# Nanobody mutations against a YorD domain-containing protein

A tryptophan, set in a loop just ahead of a proline and a tyrosine, is the most distinctive residue of the site studied here. The target is a bacteriophage SP-beta YorD domain-containing protein from Schleiferilactobacillus, possibly a single domain of it, and the binder is a nanobody. Every structure and binding effect described here is predicted by computation rather than measured.

Target sequence: MAETKYIQVFRTFDAQQTDGTFYAVTFFPEGLKLDWPYTAVPIPAELKGKVVKYDWDQLQWVDTQVDPIQSQITNLITKLNTTDGKAVAADGKAVTAGAKADDATTQALSAQQALLELSDLVLSKDTTGGAK

Starting nanobody: EVQLLESGGGLVQPGGSLRLSCAASGRTISDAILAWFRQAPGKERELVSEIPPDEPALYADSVKGRFTISRDNSKNTLYLQMNSLKPEDTAVYYCNALLGLNPLSPVYWGQGTLVTVSS

In silico complex, binder last:
């Protein structure tokens, strides 16, 4: 039986998204014809840690000059604001196909670690006490 | 655990129309990036149209002006209205849903529905 291989693909955006980035990471079956707004071009190592955007005129990733810490804070605040409403949705993620790429898992673990660190900072600074 | 079920494919003459539907179950898809892809015999699967939750819809150049993507969040359903069909539109059409922005976010594909445009 033929086994479908998946590749990491970036759905690129012109505008900054709610998670502070200019892309979404997804996985498509191998053999898709990729064209705007999707690219499989990896983010270059020299841009690691920067907020990057795929420039479709240059066909390469570029540094947006957005402060990475500001981008992470925006993402965490957004997640905090929606956390109560998303608890039920997390239950539905249980059966993700087992062929996730190592890079995607590493990126997710890094984001989760940053979320915990900044979430603790945000909660210590903003004790509004609102119970829902 | 989301399931996507396409329907509406079939045999149609050139110049004809079809409306494809993709019903989602198991979860609301109102915040998803939804898309139609197609794969013609012997070719790579390609994007046909995409509709993000908060941005305008996108269309491949080959279908602009002929196809219209839409979503009905109350019915948890994605549509593709295909007008002025051509033989080169013959393909299996796949529904696709991307439910978040991070690498662990689920991505779902339907099984496909065949559209044949033949005189």
């Amino acid at each position: 039986m033929a086994e479908t291989k998946y590749i990491q693909v970036f759905r690129t955006f012109d505008a900054q998204q709610t998670d502070g980035t200019f892309y979404a990471v997804t996985f498509f079956p191998e053999g898709l014809k990729l064209d705007w707004p999707y690219t499989a071009v990896p983010i270059p190592a020299e841009l690691k840690g920067k907020v990057v955007k795929y420039d479709w005129d240059q066909l390469q990733w570029v540094d947006t000059q957005v402060d990475p810490i500001q981008s992470q804070i925006t993402n965490l605040i957004t997640k905090l604001n929606t956390t109560d409403g998303k608890a039920v949705a997390a239950d539905g993620k249980a059966v993700t196909a087992g062929a996730k790429a190592d890079d995607a898992t590493t990126q997710a673990l890094s984001a989760q670690q940053a979320l915990l660190e900044l979430s603790d900072l945000v909660l210590s600074k903003d004790t509004t006490g609102g119970a829902k | 655990e989301v399931q996507l079920l396409e329907s509406g494919g079939g045999l149609v003459q050139p110049g004809g129309s079809l409306r494809l539907s993709c019903a989602a179950s198991g979860r609301t898809i109102s915040d998803a990036i939804l898309a139609w892809f197609r794969q013609a015999p012997g070719k790579e699967r390609e994007l046909v149209s995409e509709i993000p939750p908060d941005e305008p819809a996108l269309y491949a150049d080959s279908v602009k002006g002929r196809f219209t993507i839409s979503r009905d969040n109350s019915k948890n359903t994605l549509y593709l209205q295909m007008n002025s069909l051509k033989p080169e539109d013959t393909a299996v059409y796949y529904c696709n849903a991307l439910l978040g922005l991070n690498p662990l976010s689920p991505v779902y594909w339907g099984q496909g529905t065949l559209v044949t445009v033949s005189s």

Numbering is sequential along each chain and follows no antibody scheme. All mutations are in the nanobody, and each design is made from and compared with the parent sequence, the best found up to that point.

(1) In the calculations, Leu58Glu appears to compromise binding. The mutation replaces a hydrophobic CDR2 side chain with an acidic one. Neither the starting nanobody nor the variant settles into a reliable pose, so no particular contact accounts for the loss. The parent sequence is kept.

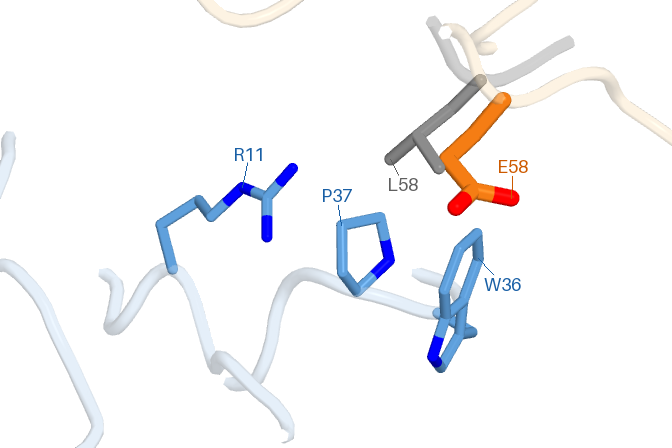
Leu58Glu with target Arg11, Trp36 and Pro37, showing the old side chain in gray, the new one in orange and target residues in blue. In every panel, a dashed line is a polar contact in that particular model; a bond that most other predictions lack is treated as absent in the text.

(2) For the Ile33Val/Leu58Asn/Asn96Asp/Pro103Leu variant, the predicted affinity declines. It shortens a CDR1 side chain, makes CDR2 more polar, and gives CDR3 an acid and a leucine. The placement remains uncertain and the four effects cannot be separated. None is retained.

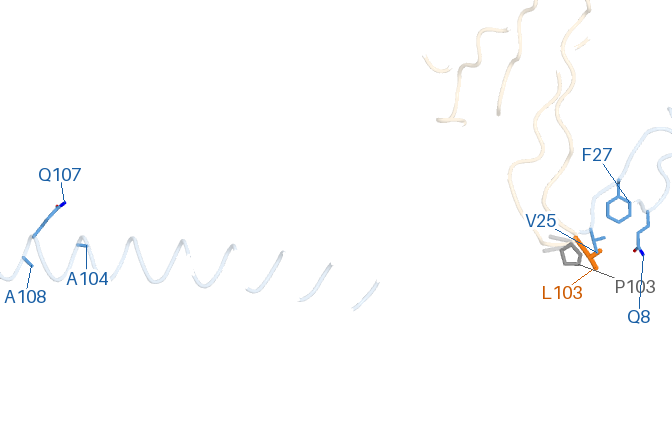
Pro103Leu, with target residues including Gln8, Val25 and Phe27.

(3) Modelled affinity following Arg27Tyr/Glu50Tyr/Pro52Tyr/Leu58Trp turns out lower. Aromatic rings often supply broad packing surfaces, but adding one to CDR1 and three to CDR2 yields no dependable complex, and the set is dropped.

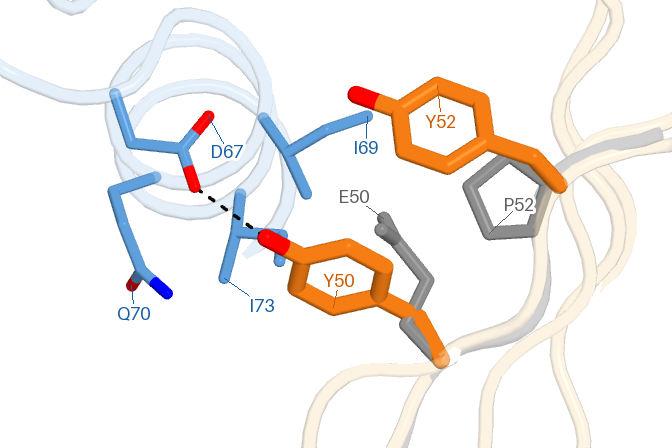
Glu50Tyr and Pro52Tyr with target Asp67, Ile69, Gln70 and Ile73, the old binder overlaid on the new pose.

(4) In terms of predicted binding, Leu98Lys is a step backward from the parent sequence. A flexible, positively charged side chain replaces a hydrophobic one in CDR3, with no trustworthy contacts before or after. Leu98 stays.

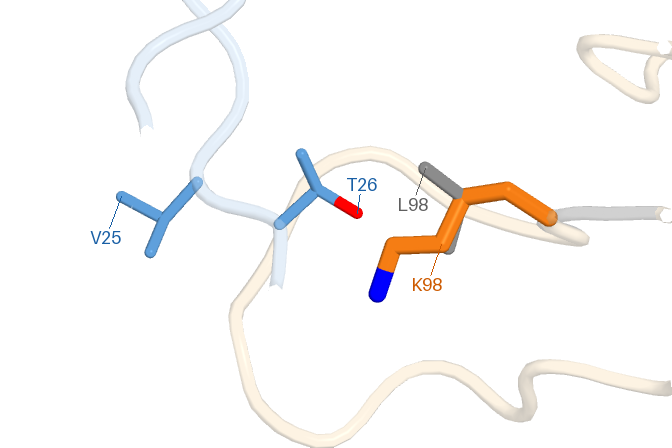
Leu98Lys with target Val25 and Thr26, the old binder overlaid on the new pose.

(5) In the presence of Leu99Val, computed binding appears unaffected. This conservative CDR3 change leaves a valine with no lasting target contact, which may be why it matters little. The parent sequence stands.

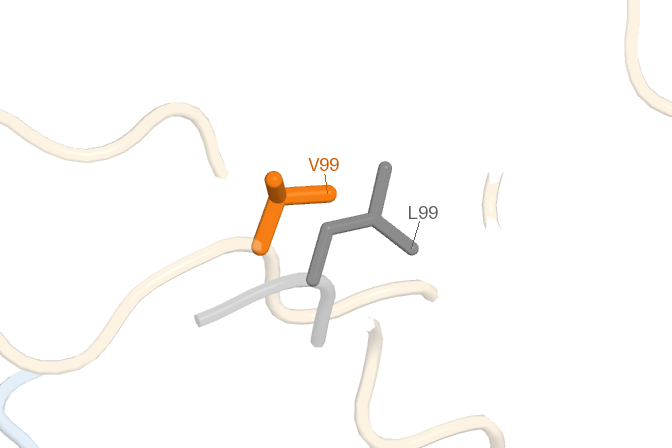
Leu99Val, with no target residue near enough to draw.

(6) According to the modelling, Leu58Phe/Leu98Phe/Gly100Asp/Leu104Val appears to weaken binding. Two leucines become aromatic, a third shrinks, and a CDR3 glycine becomes acidic. The pose is still unresolved, no single mutation can be blamed, and all are discarded.

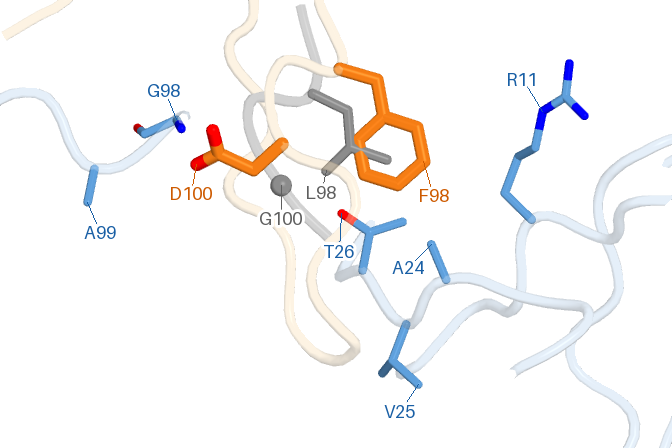
Leu98Phe and Gly100Asp, with target residues including Arg11, Ala24, Val25 and Thr26.

(7) For the Asn102Ser variant, the expected affinity holds steady. One small polar CDR3 residue replaces another without establishing a credible pose, and the parent sequence keeps its asparagine.

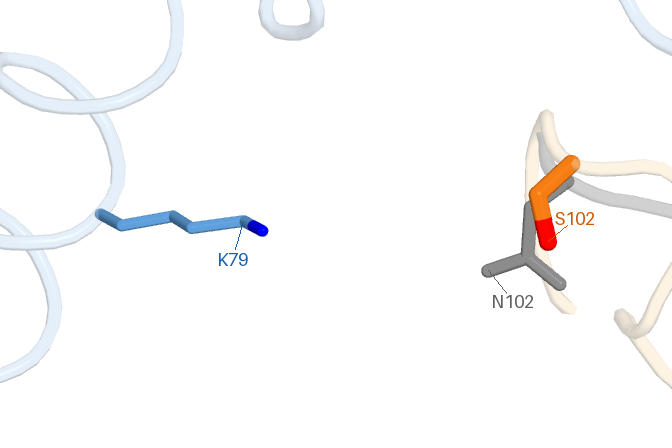
Asn102Ser with target Lys79.

(8) Predicted affinity following Leu98Asp turns out lower, and the mutation is set aside. There is again no reliable interface to inspect. Since lysine also fares poorly here, however, the position may need hydrophobic character more than a charge of either sign.

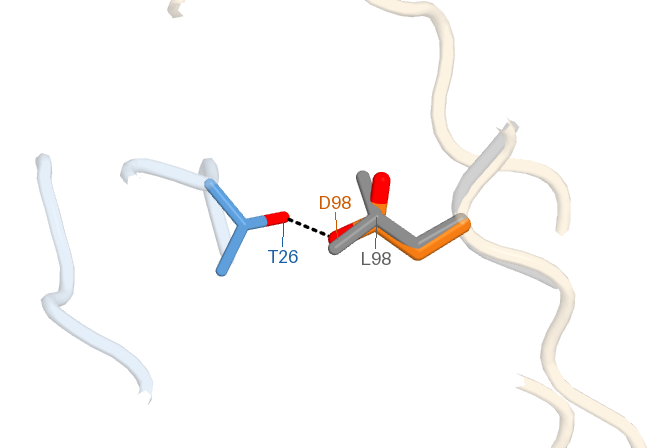
Leu98Asp with target Thr26, the old binder overlaid on the new pose.

(9) In terms of computed binding, Leu58Gln falls behind the parent sequence, which is retained. The pose is too uncertain to explain this, but glutamine is neutral, so the earlier loss with glutamate is probably not due to charge alone.

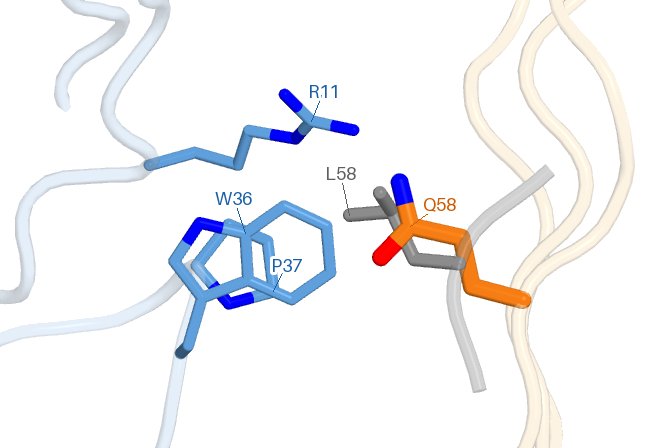
Leu58Gln with target Arg11, Trp36 and Pro37.

(10) In the presence of Pro103Gly, modelled binding appears enhanced. Where the proline-containing parent has no settled pose, Gly103 in CDR3 hydrogen-bonds through its backbone to target Asp19 and to the backbone of Val25, in a target strand. Proline restricts the chain and lacks an amide hydrogen, so glycine plausibly frees the loop to lie against that strand. This design becomes the parent sequence.

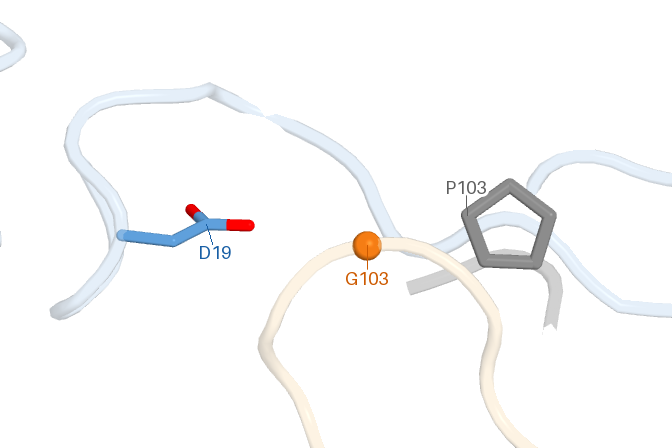
Pro103Gly with target Asp19, the old binder overlaid on the new pose.

(11) By prediction, Gly103Ile appears to compromise binding severely. The reliable pose disappears, and with it the hydrogen bonds to target Asp19 and Val25. Isoleucine also has an amide hydrogen, so that feature alone is not enough. The likelier requirement is glycine's small size or backbone freedom, which proline and isoleucine both lack. Gly103 is kept.

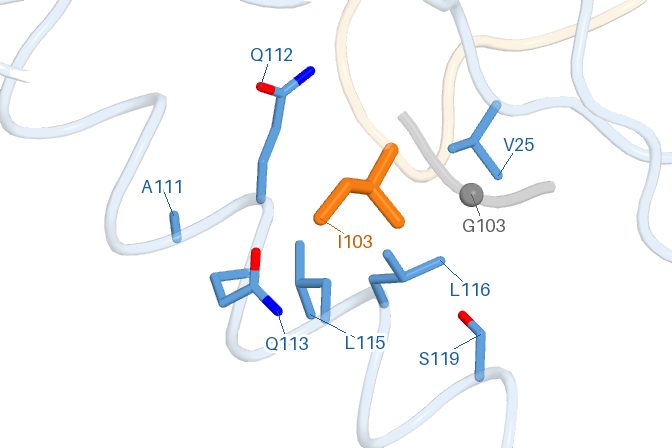
Gly103Ile, with target residues including Val25, Gln112 and Leu115.

(12) For the Ile33Leu/Leu58Pro/Leu98Val/Leu104Tyr variant, the predicted affinity declines sharply. In the parent sequence, Ile33 rests on target Phe13, Leu58 on Trp36 and Pro37, Leu98 on Arg11 and Thr26, and Leu104 on Val25 and Phe27. The variant has no dependable pose. Reshaping four packing residues at once probably spoils the fit, though their individual shares are unknown. The parent sequence is unchanged.

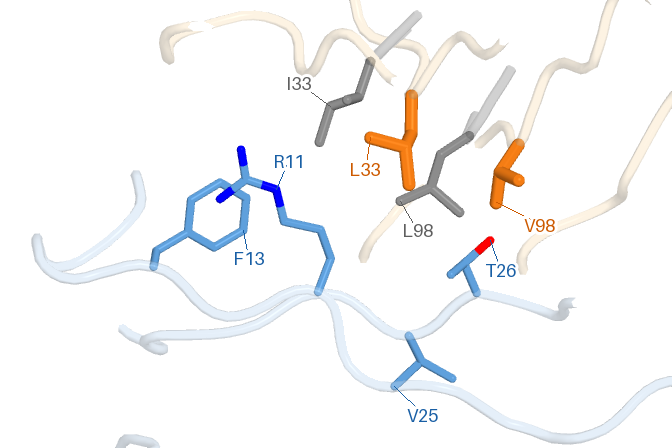
Leu98Val and Ile33Leu with target Arg11, Phe13, Val25 and Thr26.

(13) Computed affinity following Gly100Leu turns out higher. Gly100 in CDR3 makes no persistent contact, whereas leucine grazes target Phe13 and Ala24, two nonpolar partners suited to it. Elsewhere, nanobody Ile33 gains packing against target Arg11, and nanobody Glu50 against target Tyr38. Because the leucine's own contact is light, part of the benefit may come from better seating of the whole binder. Leu100 joins the parent sequence.

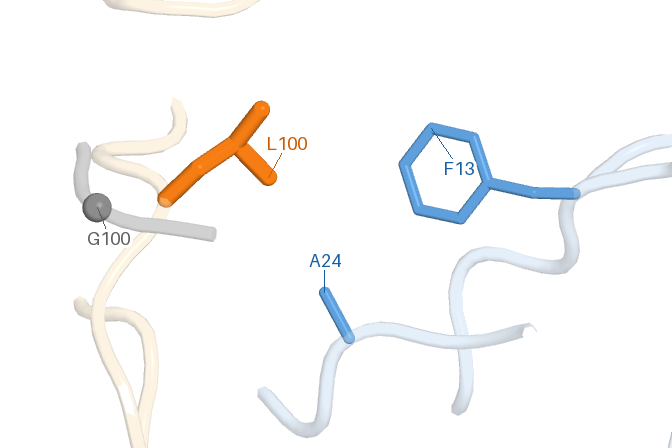
Gly100Leu with target Phe13 and Ala24, the old binder overlaid on the new pose.

(14) In terms of predicted binding, Leu99Val on this newer background is neither a gain nor a loss. The pose shifts, but neither leucine nor valine holds a steady contact with the target. As in design 5, the position seems indifferent to this swap, and Leu99 remains.

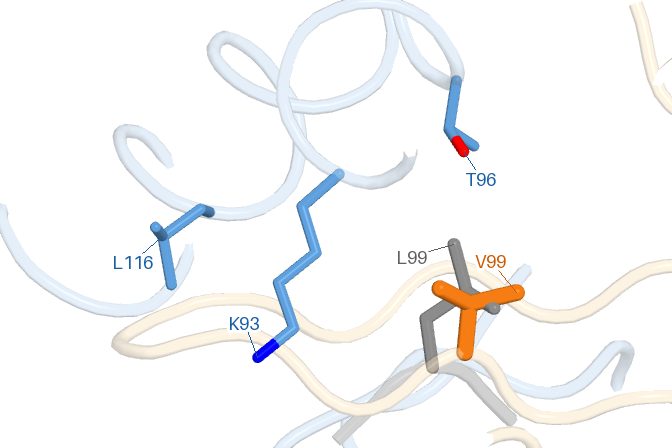
Leu99Val with target Lys93, Thr96 and Leu116.

(15) In the presence of Asp54Asn/Leu58His/Asn102Thr/Val107Ala, modelled binding appears enhanced. In CDR2, position 54 loses its charge and still makes no regular contact, while His58 takes over the leucine's packing on target Trp36 and Pro37, surfaces that can suit a flat ring. In CDR3, Asn102 hydrogen-bonds to target Asn75 and leans on helical Lys79, whereas Thr102 only brushes Asp19 and Lys79. Ala107 preserves the valine's contact with target Phe28, and nanobody Leu104 gains one with target Thr26. These contacts do not clearly explain the improvement, and no mutation can take individual credit. All four are carried forward.

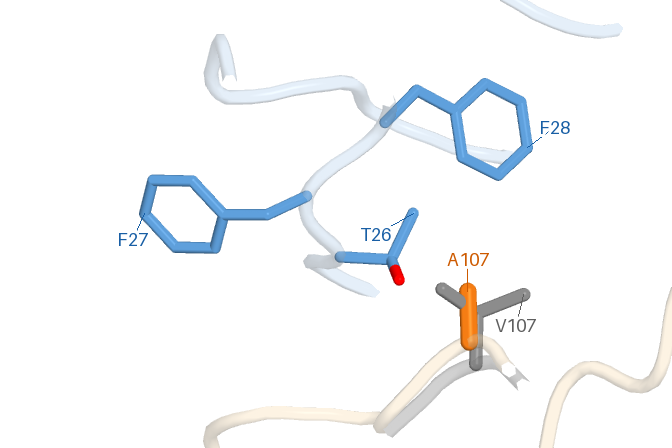
Val107Ala with target Thr26, Phe27 and Phe28.

(16) In the calculations, Leu104Glu appears to be neutral. Leu104 in CDR3 covers target Val25, Thr26 and Phe27, while glutamate retains only Phe27. In the nanobody framework, meanwhile, Glu46 gains a salt bridge with target Lys33 and Leu47 meets target Tyr38, which may offset the lost packing. The mutation is not adopted.

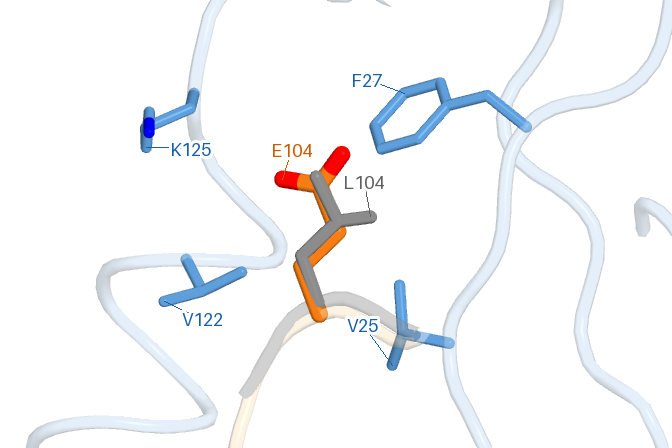
Leu104Glu, with target residues including Val25 and Phe27.

The best design overall is design 15, which differs from the start by Asp54Asn/Leu58His/Gly100Leu/Asn102Thr/Pro103Gly/Val107Ala. It is predicted to bind far better than the starting nanobody, and its interface is modelled with confidence.

Final nanobody: EVQLLESGGGLVQPGGSLRLSCAASGRTISDAILAWFRQAPGKERELVSEIPPNEPAHYADSVKGRFTISRDNSKNTLYLQMNSLKPEDTAVYYCNALLLLTGLSPAYWGQGTLVTVSS

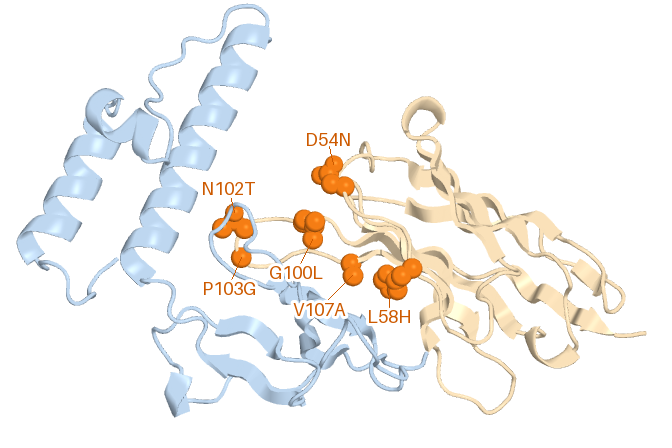
The whole final complex, with the target in pale blue, the binder in pale orange and side chains that differ from the start as orange spheres.

Against this target, the predictions favor a CDR3 that can pair its backbone with the strand carrying target Val25 and Thr26, as nanobody Ser105 does in the final complex. Glycine at position 103 appears to permit this. Hydrophobic nanobody side chains surround the pairing: Leu98 on target Arg11 and Thr26, Leu100 on Phe13, Leu104 on Val25 through Phe27, and Ile33 on Arg11 and Phe13. A side chain as small as alanine at position 107 still reaches target Phe28.

CDR2 and the framework complete the modelled interface. Nanobody Glu50 forms a salt bridge with target Arg11 and a hydrogen bond to Tyr38, and either leucine or histidine at position 58 can cover target Trp36 and Pro37. The framework aromatics Phe37 and Trp109 both lie on target Phe28 and Leu32. Nanobody Glu44 through Glu46 run alongside target Lys33, with Arg45 hydrogen-bonding to it backbone to backbone. These framework residues are never mutated, so their importance is inferred from the structure alone.

The predictions argue most strongly against proline or isoleucine at position 103 and against reshaping several packing residues together. They also disfavor a charge at position 98 and glutamate or glutamine at position 58, although that evidence comes from designs without a reliable pose. Valine at position 99 and glutamate at position 104 are predicted to be tolerated but to bring no advantage.